# Reading an Interface Change by Change: A Nanobody on a Thiamine-Phosphate Synthase

## The site and the starting design

The target is a secondary thiamine-phosphate synthase enzyme from Actinomycetota. The chosen site poses a mixed chemical problem. It offers an exposed strand whose backbone can pair with a binder's own strand, greasy patches built from proline, leucine and tryptophan, and a scatter of acidic and basic side chains. A binder has to satisfy all three without burying a charge that has no partner. Every structure and every outcome described here is computed; nothing has been measured.

The target sequence: MRSVTTTVEVAAPQRYDYLDLTEELQRAIKDSGVTDGAAIVFCAHTTCALLINEWEDGAMRDFRSRMQHLVPEDVYYAHDDLDRRTQNLEESHERRNGHSHVKAMLLSASSHAIPVIAGEPAFGRWQRLILFEMDEPKERQVLFQVFGE

The starting nanobody: QVQLVESGGGVVQPGRSLRLSCAASGSLNSNYVIGWYRQAPGKQRELVASITLVGDGTNYADSVKGRFTISRDNSKNTMYLQMNSLKPEDTAVYYCYASSLVRVKDADPSEYDYWGQGTQVTVSS

Computed backbone of the complex, before any changes:
């Protein structure tokens, strides 16, 4: 039994950009020496999402537009109301990002567990591991924890 | 491993145009930003233009906006910089670069950042 954790740094250039993490996951699995087990992928941020889906321009454009429609930026969010909010104000936080927290909660997309079979992530033909930035460009850390035999 | 090879530099008169090309030997995935830096004698390297592969987002230095256009051709794995209305202050060595937006923490930067050898552009009468 072995367990290896890799940290991947990600910096999407714009809000609503996607970055494909599949190759980094494959590399982490290969470097771990695990051939049979699992990989946990985890984003320790509240305003970006890890997705497993098809990397196709139309589908990704549709997802972006549907999320913006479903959770609009231009409505009231209590998280952004600095006249009323009293919690978690220790950081300098100048941006209205309540929409991104709601989007992240809807997606429930902080982590995935992915089987490792024959030294590969057990993705179907069209599945990719995708980071989706929903707030502002900043450095994000994604953990790949690979464990097994 | 990616190798970047620039071409298209030369000597031109002010007001004329040049088109620089950068061919990548090797595979750049969608996580890369690619572009051009330039370095005039005695000056630091400065960004000229860049384009992201994932979203086709472009960025230009203020000094070249409206005159230079970056574009790419995925079928040829090649990036272009169209430089119009050239000025003497555009004289520099132009470097193609590629840089990944996704990196394993503490990995060697040479795994993620690639530079070409440079091509000279000289604008003079």
């Amino acid at each position: 039994m072995r367990s290896v954790t890799t940290t991947v740094e990600v910096a999407a250039p714009q809000r609503y950009d996607y970055l494909d993490l599949t190759e980094e996951l494959q590399r982490a699995i290969k470097d771990s020496g695990v051939t049979d087990g699992a990989a946990i992928v985890f984003c320790a941020h509240t305003t970006c999402a890890l997705l497993i889906n098809e990397w196709e321009d139309g589908a990704m454009r549709d997802f972006r537009s549907r999320m913006q429609h479903l959770v609009p930026e231009d409505v009231y969010y209590a998280h952004d109301d600095l006249d009323r909010r009293t919690q978690n104000l220790e950081e300098s936080h100048e941006r209205r990002n309540g929409h991104s927290h709601v989007k992240a909660m809807l997606l429930s997309a902080s982590s995935h567990a992915i089987p490792v079979i024959a030294g590969e992530p057990a993705f179907g033909r069209w599945q990719r591991l995708i980071l989706f930035e929903m707030d502002e460009p900043k450095e994000r850390q994604v953990l790949f924890q690979v464990f097994g035999e | 491993q990616v190798q970047l090879v620039e071409s298209g530099g030369g000597v031109v008169q002010p007001g004329r145009s040049l088109r620089l090309s950068c061919a990548a030997s090797g595979s750049l995935n969608s996580n890369y930003v690619i572009g051009w830096y330039r370095q005039a004698p005695g000056k630091q390297r400065e960004l000229v233009a860049s384009i992201t592969l994932v979203g086709d987002g472009t960025n230009y230095a203020d000094s070249v906006k409206g005159r230079f256009t970056i574009s790419r051709d995925n079928s040829k794995n090649t990036m272009y910089l169209q430089m119009n209305s050239l000025k003497p202050e555009d004289t520099a060595v132009y470097y193609c670069y590629a840089s990944s937006l996704v990196r394993v923490k503490d990995a060697d930067p040479s795994e993620y950042d690639y530079w070409g050898q440079g091509t000279q552009v000289t604008v003079s009468s």

Each chain is numbered sequentially from its own first residue. In the starting model, CDR3 of the binder lies along the target strand: Leu101, Arg103 and Lys105 pair through their backbones with the target's Ala11, Glu9 and Thr7. Binder Val102 packs among target residues Val10, Leu19, Leu21 and Glu24, while Ser30 and Val54 rest on the target's Trp55. Binder Glu111 forms a salt bridge with the target's Arg27. This design is the first incumbent.

## Where CDR1 and CDR3 meet the strand

The first candidate is N31R/L101D. In the incumbent, Asn31 in CDR1 hydrogen-bonds to the backbone of the target's Asp20, and Leu101 in CDR3 packs on the target's Pro13 and Leu19 as well as pairing with Ala11. The candidate scores far below the incumbent, which stays. The model no longer places the binder reliably, so there are no new contacts to read. A likely contributor is the charged Asp101, poorly suited to a greasy patch, though N31R may share the blame.

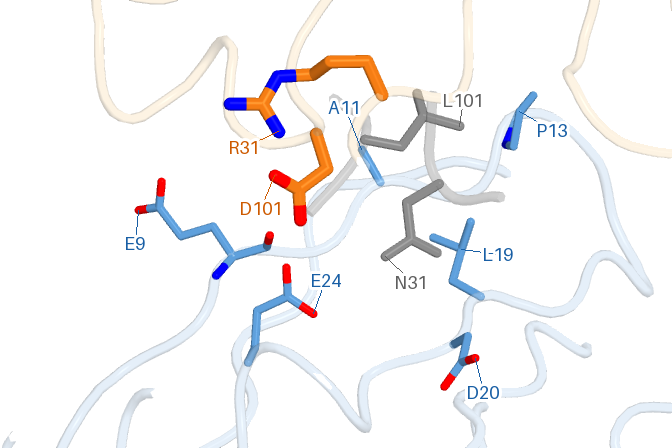
N31R/L101D laid onto the earlier design's pose, with the old side chains gray, the new ones orange and target residues such as Asp20, Pro13 and Leu19 blue. Throughout, dashed lines are the polar contacts of just the one model drawn; only those that persist from model to model count as bonds in the text.

Next comes N29H/R103K. Asn29 in CDR1 hydrogen-bonds to the target's Glu23, and Arg103 pairs with Glu9 through its backbone. The calculation disfavors the candidate, and the incumbent is kept. His29 now only grazes Glu23, while Lys103 keeps the backbone pairing. The lost hydrogen bond is the visible difference, but whether it causes the drop is uncertain.

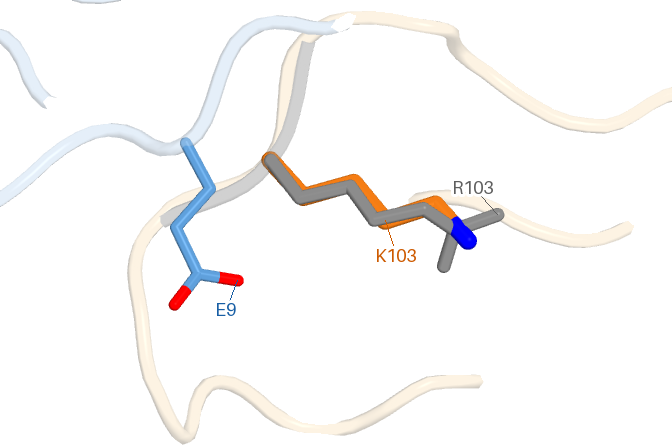
R103K beside the target's Glu9.

## CDR2 and the Asp17 corner

The next candidate, G57R/L101P, touches CDR2 and CDR3. Gly57 has no steady contact with the target; Leu101 has the pairing and packing already described. This one scores above the incumbent and replaces it, so both changes carry forward. Arg57 forms a salt bridge with the target's Asp17, packs on Gln14 and hydrogen-bonds to Gln14 and to the backbone of Arg15, despite the like charge of Arg64 nearby. Pro101 keeps all of Leu101's contacts. Opposite charges at Arg57 and Asp17 probably help, but the pair does not separate the two changes. Asn29 loses its hydrogen bond to Glu23 here, so that bond is evidently not essential.

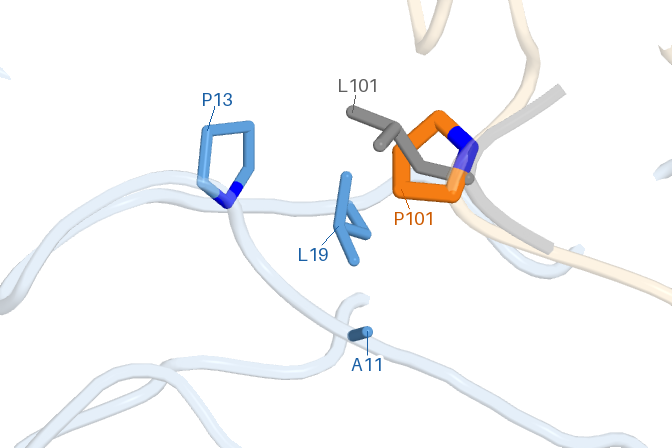
L101P beside the target's Ala11, Pro13 and Leu19.

N31F/V54A follows. Asn31 now packs on the target's Leu19 and Asp20 besides hydrogen-bonding to the Asp20 backbone, and Val54 in CDR2 packs on Trp55. The result is far below the incumbent, which remains. Again the binder is not placed with confidence. Phenylalanine's side chain cannot make the hydrogen bond that Asn31 makes, a plausible cause, although V54A is present too.

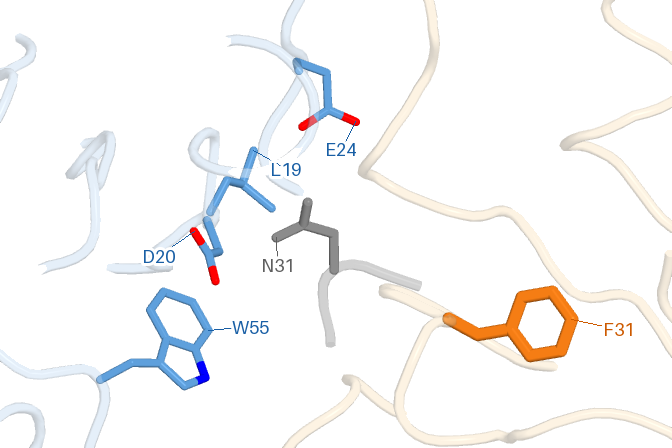
N31F laid onto the earlier design's pose, near the target's Leu19, Asp20, Glu24 and Trp55.

In R57S/Y112A, the first change removes the arginine that holds Asp17, and the second trims a CDR3 tyrosine that makes only slight contact with the target's Arg27. The calculation strongly disfavors the candidate, and the incumbent stands. No dependable placement results. Serine lacks the charge to pair with Asp17, but the starting design was placed well with mere glycine there, so this loss alone hardly explains the collapse. Y112A may matter.

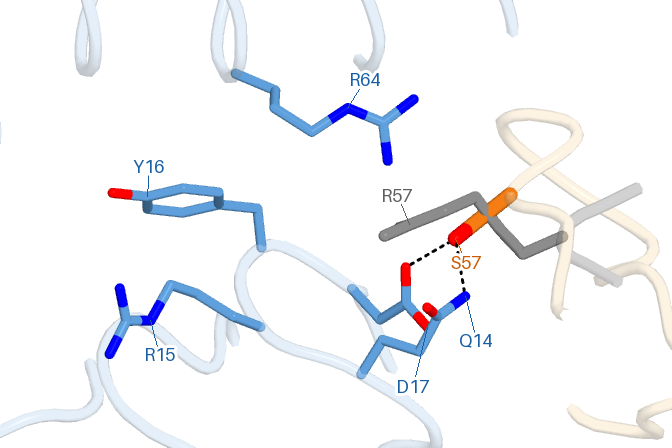
R57S near the target's Gln14, Arg15, Tyr16, Asp17 and Arg64.

S30D/T58N alters two polar residues. Ser30 packs on the target's Trp55, and Thr58 in CDR2 hydrogen-bonds to Gln14 through its backbone. The candidate scores level with the incumbent, so nothing is carried forward. Asp30 keeps the packing and adds a hydrogen bond to Trp55; Asn58 loses the backbone bond and only brushes Gln14. The gain and the loss may offset each other.

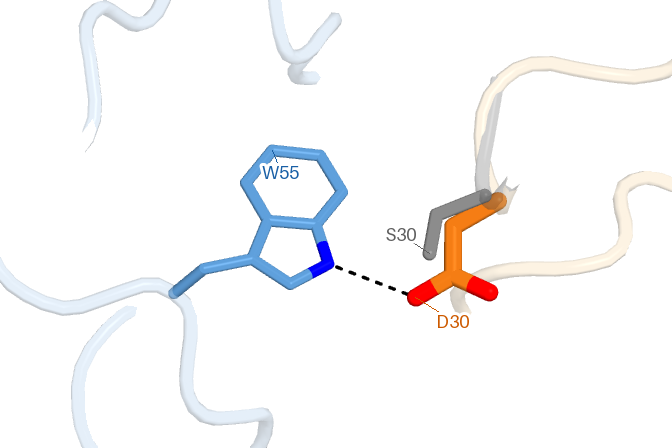
S30D beside the target's Trp55.

R57Y/P101L swaps the charged Arg57 for an aromatic residue and returns position 101 to its starting leucine. It therefore differs from the starting design only by G57Y. Its score is about the same as the incumbent's, which is retained. Tyr57 packs on the target's Pro13, Gln14 and Asp17 and hydrogen-bonds to Asp17; Leu101 makes the same contacts as Pro101. Elsewhere, Asn29 regains its bond to Glu23, while Ser30 and Asn31 lose packing. Tyrosine can be both greasy and polar, which may make up for the missing charge. The result also hints that filling position 57 could account for much of the earlier gain.

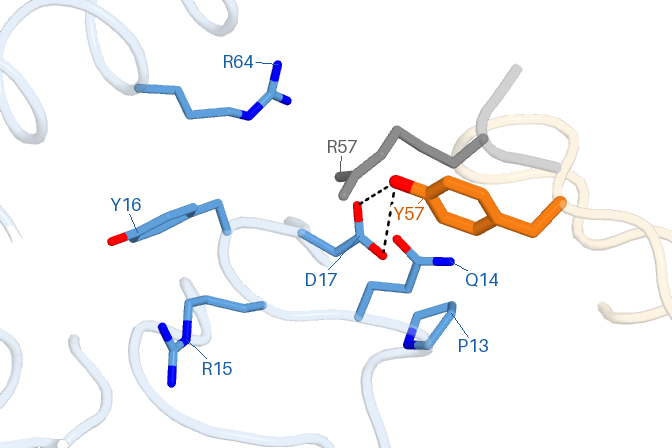
R57Y near the target's Pro13, Gln14, Arg15, Tyr16, Asp17 and Arg64.

## The pairing strand of CDR3

P101V/R103T changes two strand residues that pair through their backbones, Pro101 with the target's Ala11 and Arg103 with Glu9. Pro101 also packs on Pro13 and Leu19. The candidate falls far below the incumbent, which is unchanged. Yet both backbone pairings survive. Val101 loses its packing on Pro13, and in CDR1 Ser30 and Asn31 lose theirs. These modest losses do not explain so large a fall.

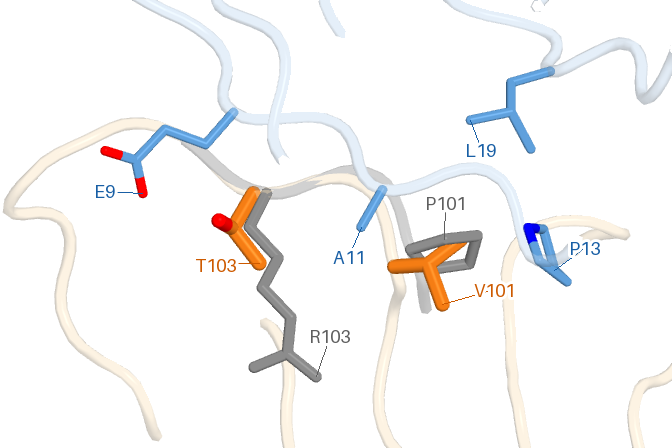
P101V/R103T along the target's Glu9, Ala11, Pro13 and Leu19.

N29L/K105I pairs a CDR1 change with a CDR3 one. Asn29 lightly touches the target's Glu23 and Glu24; Lys105 pairs with Thr7 through its backbone and packs on Thr7 and Glu9. The calculation puts the candidate far below the incumbent, which is kept. The binder has no trustworthy position. Both replacements are greasy residues set beside acidic ones, a probable mismatch, but neither can be singled out.

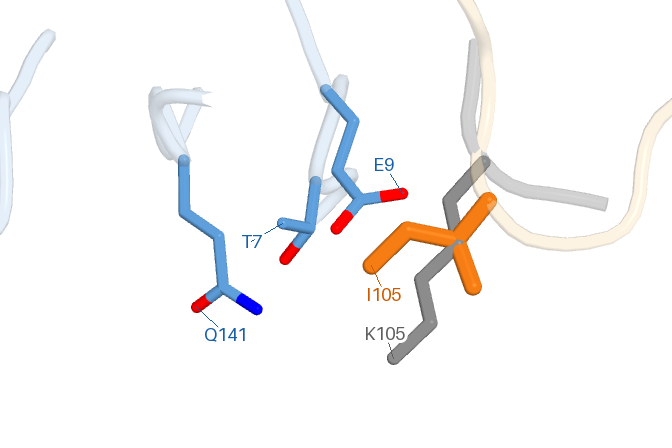
K105I near the target's Thr7, Glu9 and Gln141.

N31F/V104I brings Phe31 back with a different partner. Asn31 has the contacts described above, and Val104 in CDR3 makes only light contact with the target's Thr6, Thr7 and Val8. This candidate, too, is strongly disfavored, and the incumbent stays. Placement fails once more. With two different partners giving the same result, suspicion grows around Phe31 and its missing hydrogen bond, though neither candidate isolates it.

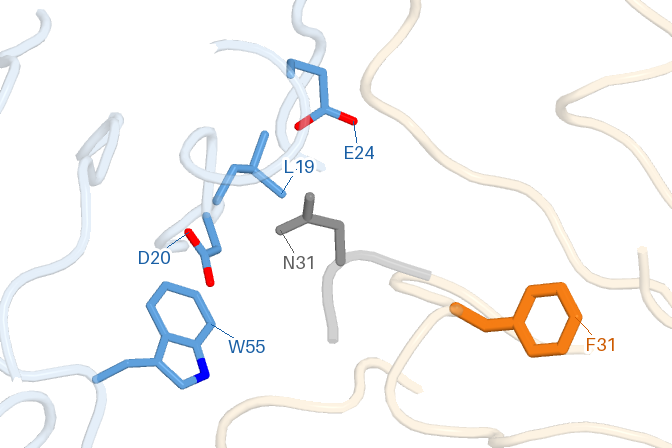
N31F laid onto the earlier design's pose, near the target's Leu19, Asp20, Glu24 and Trp55.

## The tip of CDR2

V54A/G55L works on neighboring CDR2 residues. Val54 packs on the target's Trp55, while binder Gly55 touches nothing steadily. The candidate scores above the incumbent and takes its place, carrying both changes forward. Leu55 packs on the target's Tyr18, Asp57, Met60 and Arg61, and Ala54 still rests on Trp55. Binder Glu111 loses its salt bridge with Arg27. Leucine probably suits the greasy surfaces of Tyr18 and Met60; what V54A contributes is not isolated.

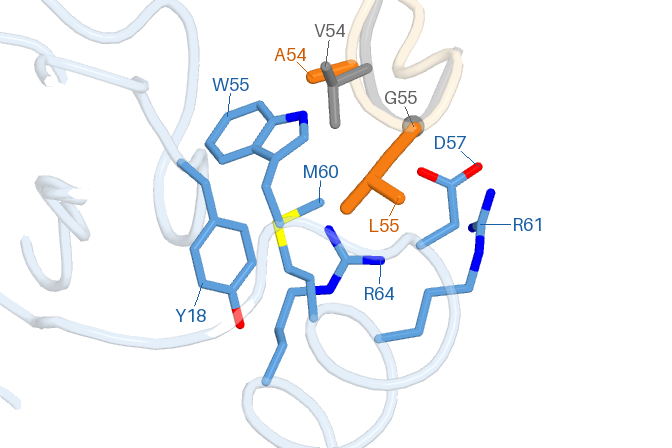
V54A/G55L near the target's Tyr18, Trp55, Asp57, Met60, Arg61 and Arg64.

L55G/R57G puts glycine at both positions, removing Leu55's packing and Arg57's salt bridge with Asp17, along with its hydrogen bonds to the backbones of the target's Arg15 and Tyr16. It scores below the incumbent, which stands. Gly55 has no steady contact and Gly57 scarcely meets Gln14; Thr58 also loses its backbone bond to Gln14. Glu111 recovers its salt bridge with Arg27, apparently too little to compensate for two missing side chains.

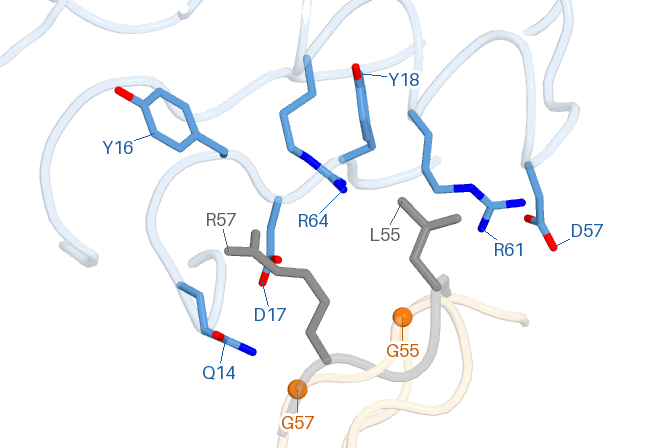
L55G/R57G near the target's Gln14, Tyr16, Asp17, Tyr18, Asp57, Arg61 and Arg64.

In N31K/T58W, the first change affects the hydrogen bond to the Asp20 backbone and the packing on Leu19 and Asp20; the second enlarges a residue that bonds to Gln14 through its backbone. The calculation disfavors the candidate, leaving the incumbent in place. Lys31 instead forms a salt bridge with the target's Glu24, and Trp58 keeps the backbone bond. Ser30 loses Trp55, and Pro101 loses Pro13. The new charge pairing seemingly does not repay what is lost.

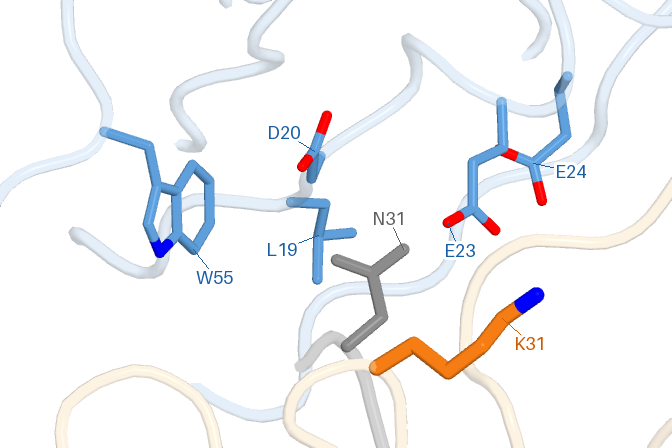
N31K near the target's Leu19, Asp20, Glu23, Glu24 and Trp55.

## The outer part of CDR3

A107W/E111N changes two CDR3 residues that have no steady target contact in the incumbent. The candidate scores above it and becomes the new incumbent with both changes. Trp107 packs on the target's Glu24 and Arg27, while Asn111 still touches nothing steadily. Nearby, Val102 gains Val10, and Val104 gains Val8 and Glu24; Pro101 loses Pro13. A broad aromatic side chain can pack well beside arginine, a likely benefit, but E111N also removes a negative charge, and its share is unknown.

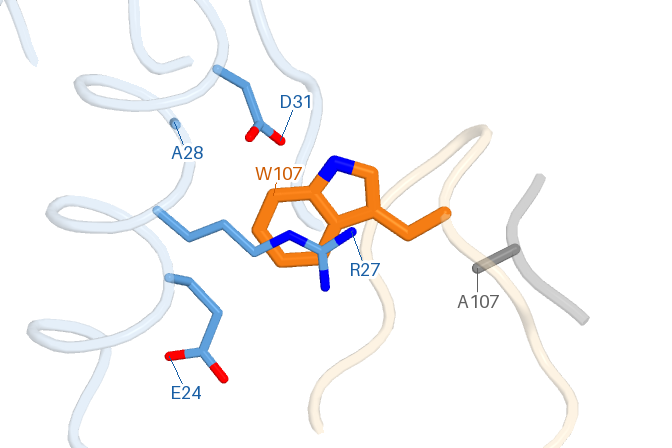
A107W near the target's Glu24, Arg27, Ala28 and Asp31.

## CDR2 and CDR3 together

R57K/R103V keeps a positive charge at 57 but not at 103. Arg57 now packs on Arg64 as well as Gln14 and Asp17, and Arg103 still pairs with Glu9 through its backbone. The candidate scores below the incumbent, which remains. Lys57 keeps the salt bridge but loses its hydrogen bond to the Tyr16 backbone and its packing on Arg64; Val103 keeps the pairing. Lysine has fewer hydrogen-bonding groups than arginine, which may count, though R103V clouds the reading.

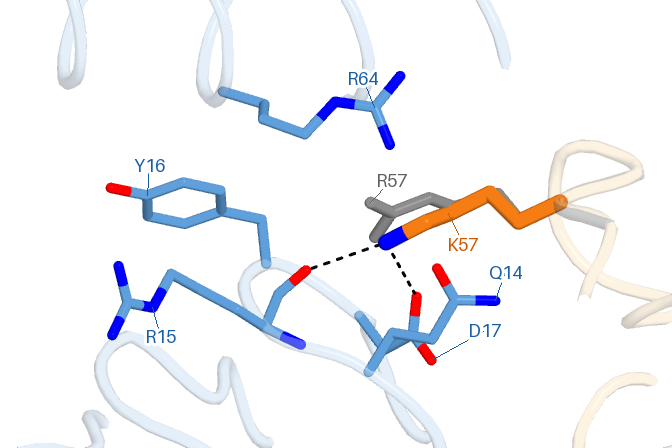
R57K near the target's Gln14, Arg15, Tyr16, Asp17 and Arg64.

L55V/R103N shortens the CDR2 leucine, which also bonds to the target's Arg61 through its backbone, and neutralizes Arg103. It is far below the incumbent, which holds. No reliable placement emerges. Valine's smaller side chain cannot be the whole story, because glycine at 55 costs less in an earlier candidate. The contacts leave this collapse unexplained.

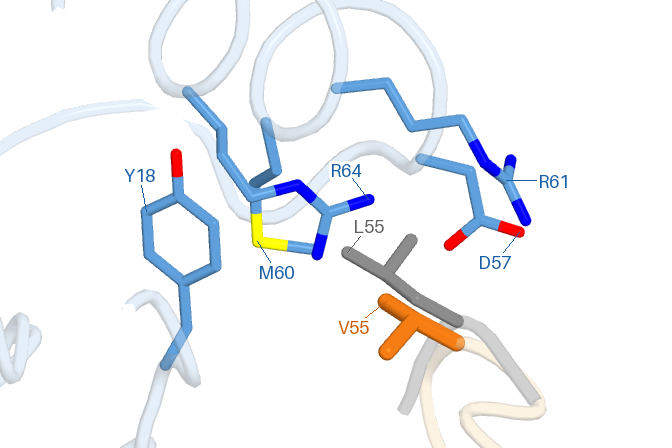
L55V laid onto the earlier design's pose, near the target's Tyr18, Asp57, Met60, Arg61 and Arg64.

R103H/V104H places two histidines in the strand. Arg103 pairs with Glu9, and Val104 packs on Val8 and Glu24. The calculation disfavors the candidate, and the incumbent is kept. His103 loses the pairing, His104 just grazes Ala11 and Pro13, and Lys105 gives up its backbone bond to Thr7. Val102 also leaves Leu19 and Leu21. Polar histidine is probably a poor substitute for valine here, but the two changes act together.

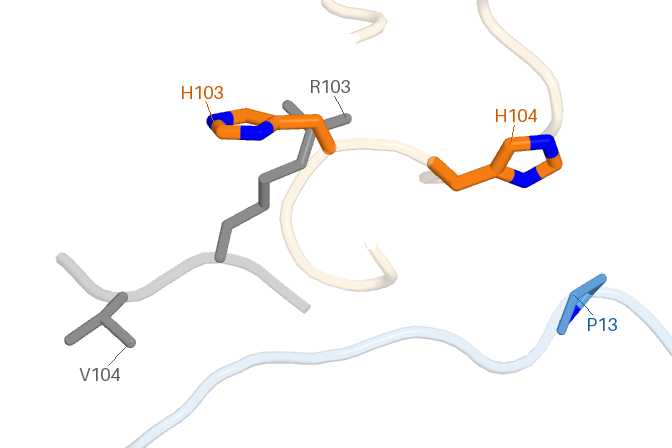
R103H/V104H near the target's Pro13, with the old binder laid onto the new pose.

L55F/R103F introduces two aromatic residues, one replacing the leucine on Tyr18 and Met60, the other replacing Arg103 on the strand. It scores below the incumbent, and neither change is adopted. Phe55 packs on the target's Trp55, Glu56, Asp57 and Met60 but loses Tyr18 and Arg61. Phe103 keeps the pairing and packs on Glu9. Ser30, Thr52 and Val102 each lose a contact. Phenylalanine's extra bulk may disturb the fit around position 55.

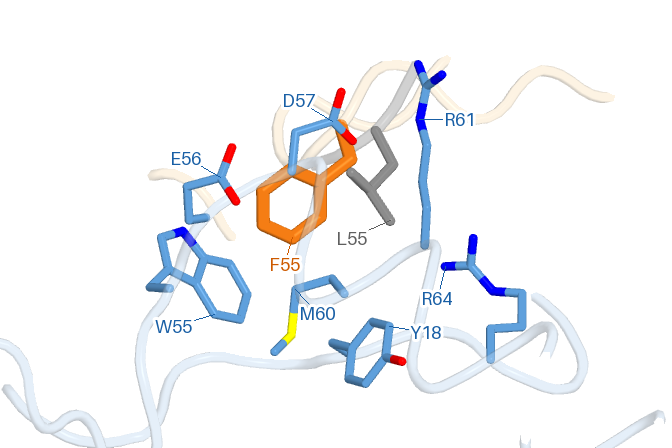
L55F near the target's Tyr18, Trp55, Glu56, Asp57, Met60, Arg61 and Arg64.

## The assembled interface

The overall best is the design from A107W/E111N. It carries V54A, G55L, G57R, L101P, A107W and E111N, and is predicted to be far better than the starting design.

The best design: QVQLVESGGGVVQPGRSLRLSCAASGSLNSNYVIGWYRQAPGKQRELVASITLALDRTNYADSVKGRFTISRDNSKNTMYLQMNSLKPEDTAVYYCYASSPVRVKDWDPSNYDYWGQGTQVTVSS

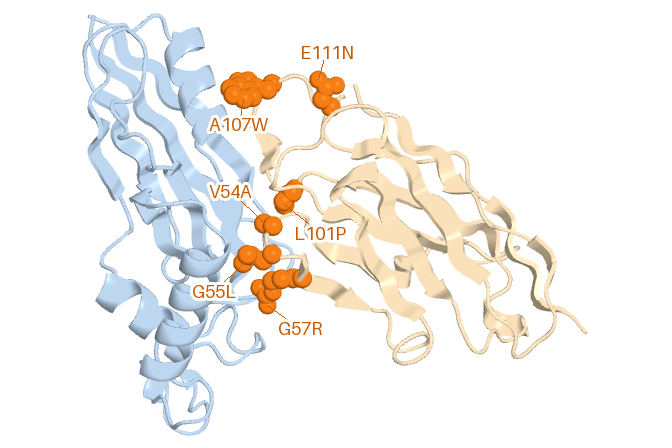
The whole complex, target pale blue and binder pale orange, with the side chains that differ from the start as orange spheres.

## What this target wants from a binder

The predictions favor a CDR3 strand paired with the target's Thr7, Glu9 and Ala11. Position 101 accepts proline or leucine, while the candidates carrying aspartate or valine there fare badly. Valines at 102 and 104 suit the greasy surroundings. Arginine is the safest choice at 103: six replacements all score lower, though each comes with a second change, and the contacts, mostly backbone, do not say why.

In CDR2, position 57 wants a side chain that engages Asp17. Arginine does so through charge, and tyrosine does comparably well; serine, glycine and lysine appear only in weaker pairs. Position 55 favors leucine over glycine, valine or phenylalanine, with the same caution about partners. In CDR1, asparagine at 31 looks worth keeping, since arginine, lysine and phenylalanine all appear in losing candidates. Tryptophan at 107 is promising beside Glu24 and Arg27, but rests on one paired result.

What to avoid, on these predictions, is a charge against Pro13 and Leu19, a greasy replacement for Asn31, and the assumption that preserved backbone pairing guarantees a good score.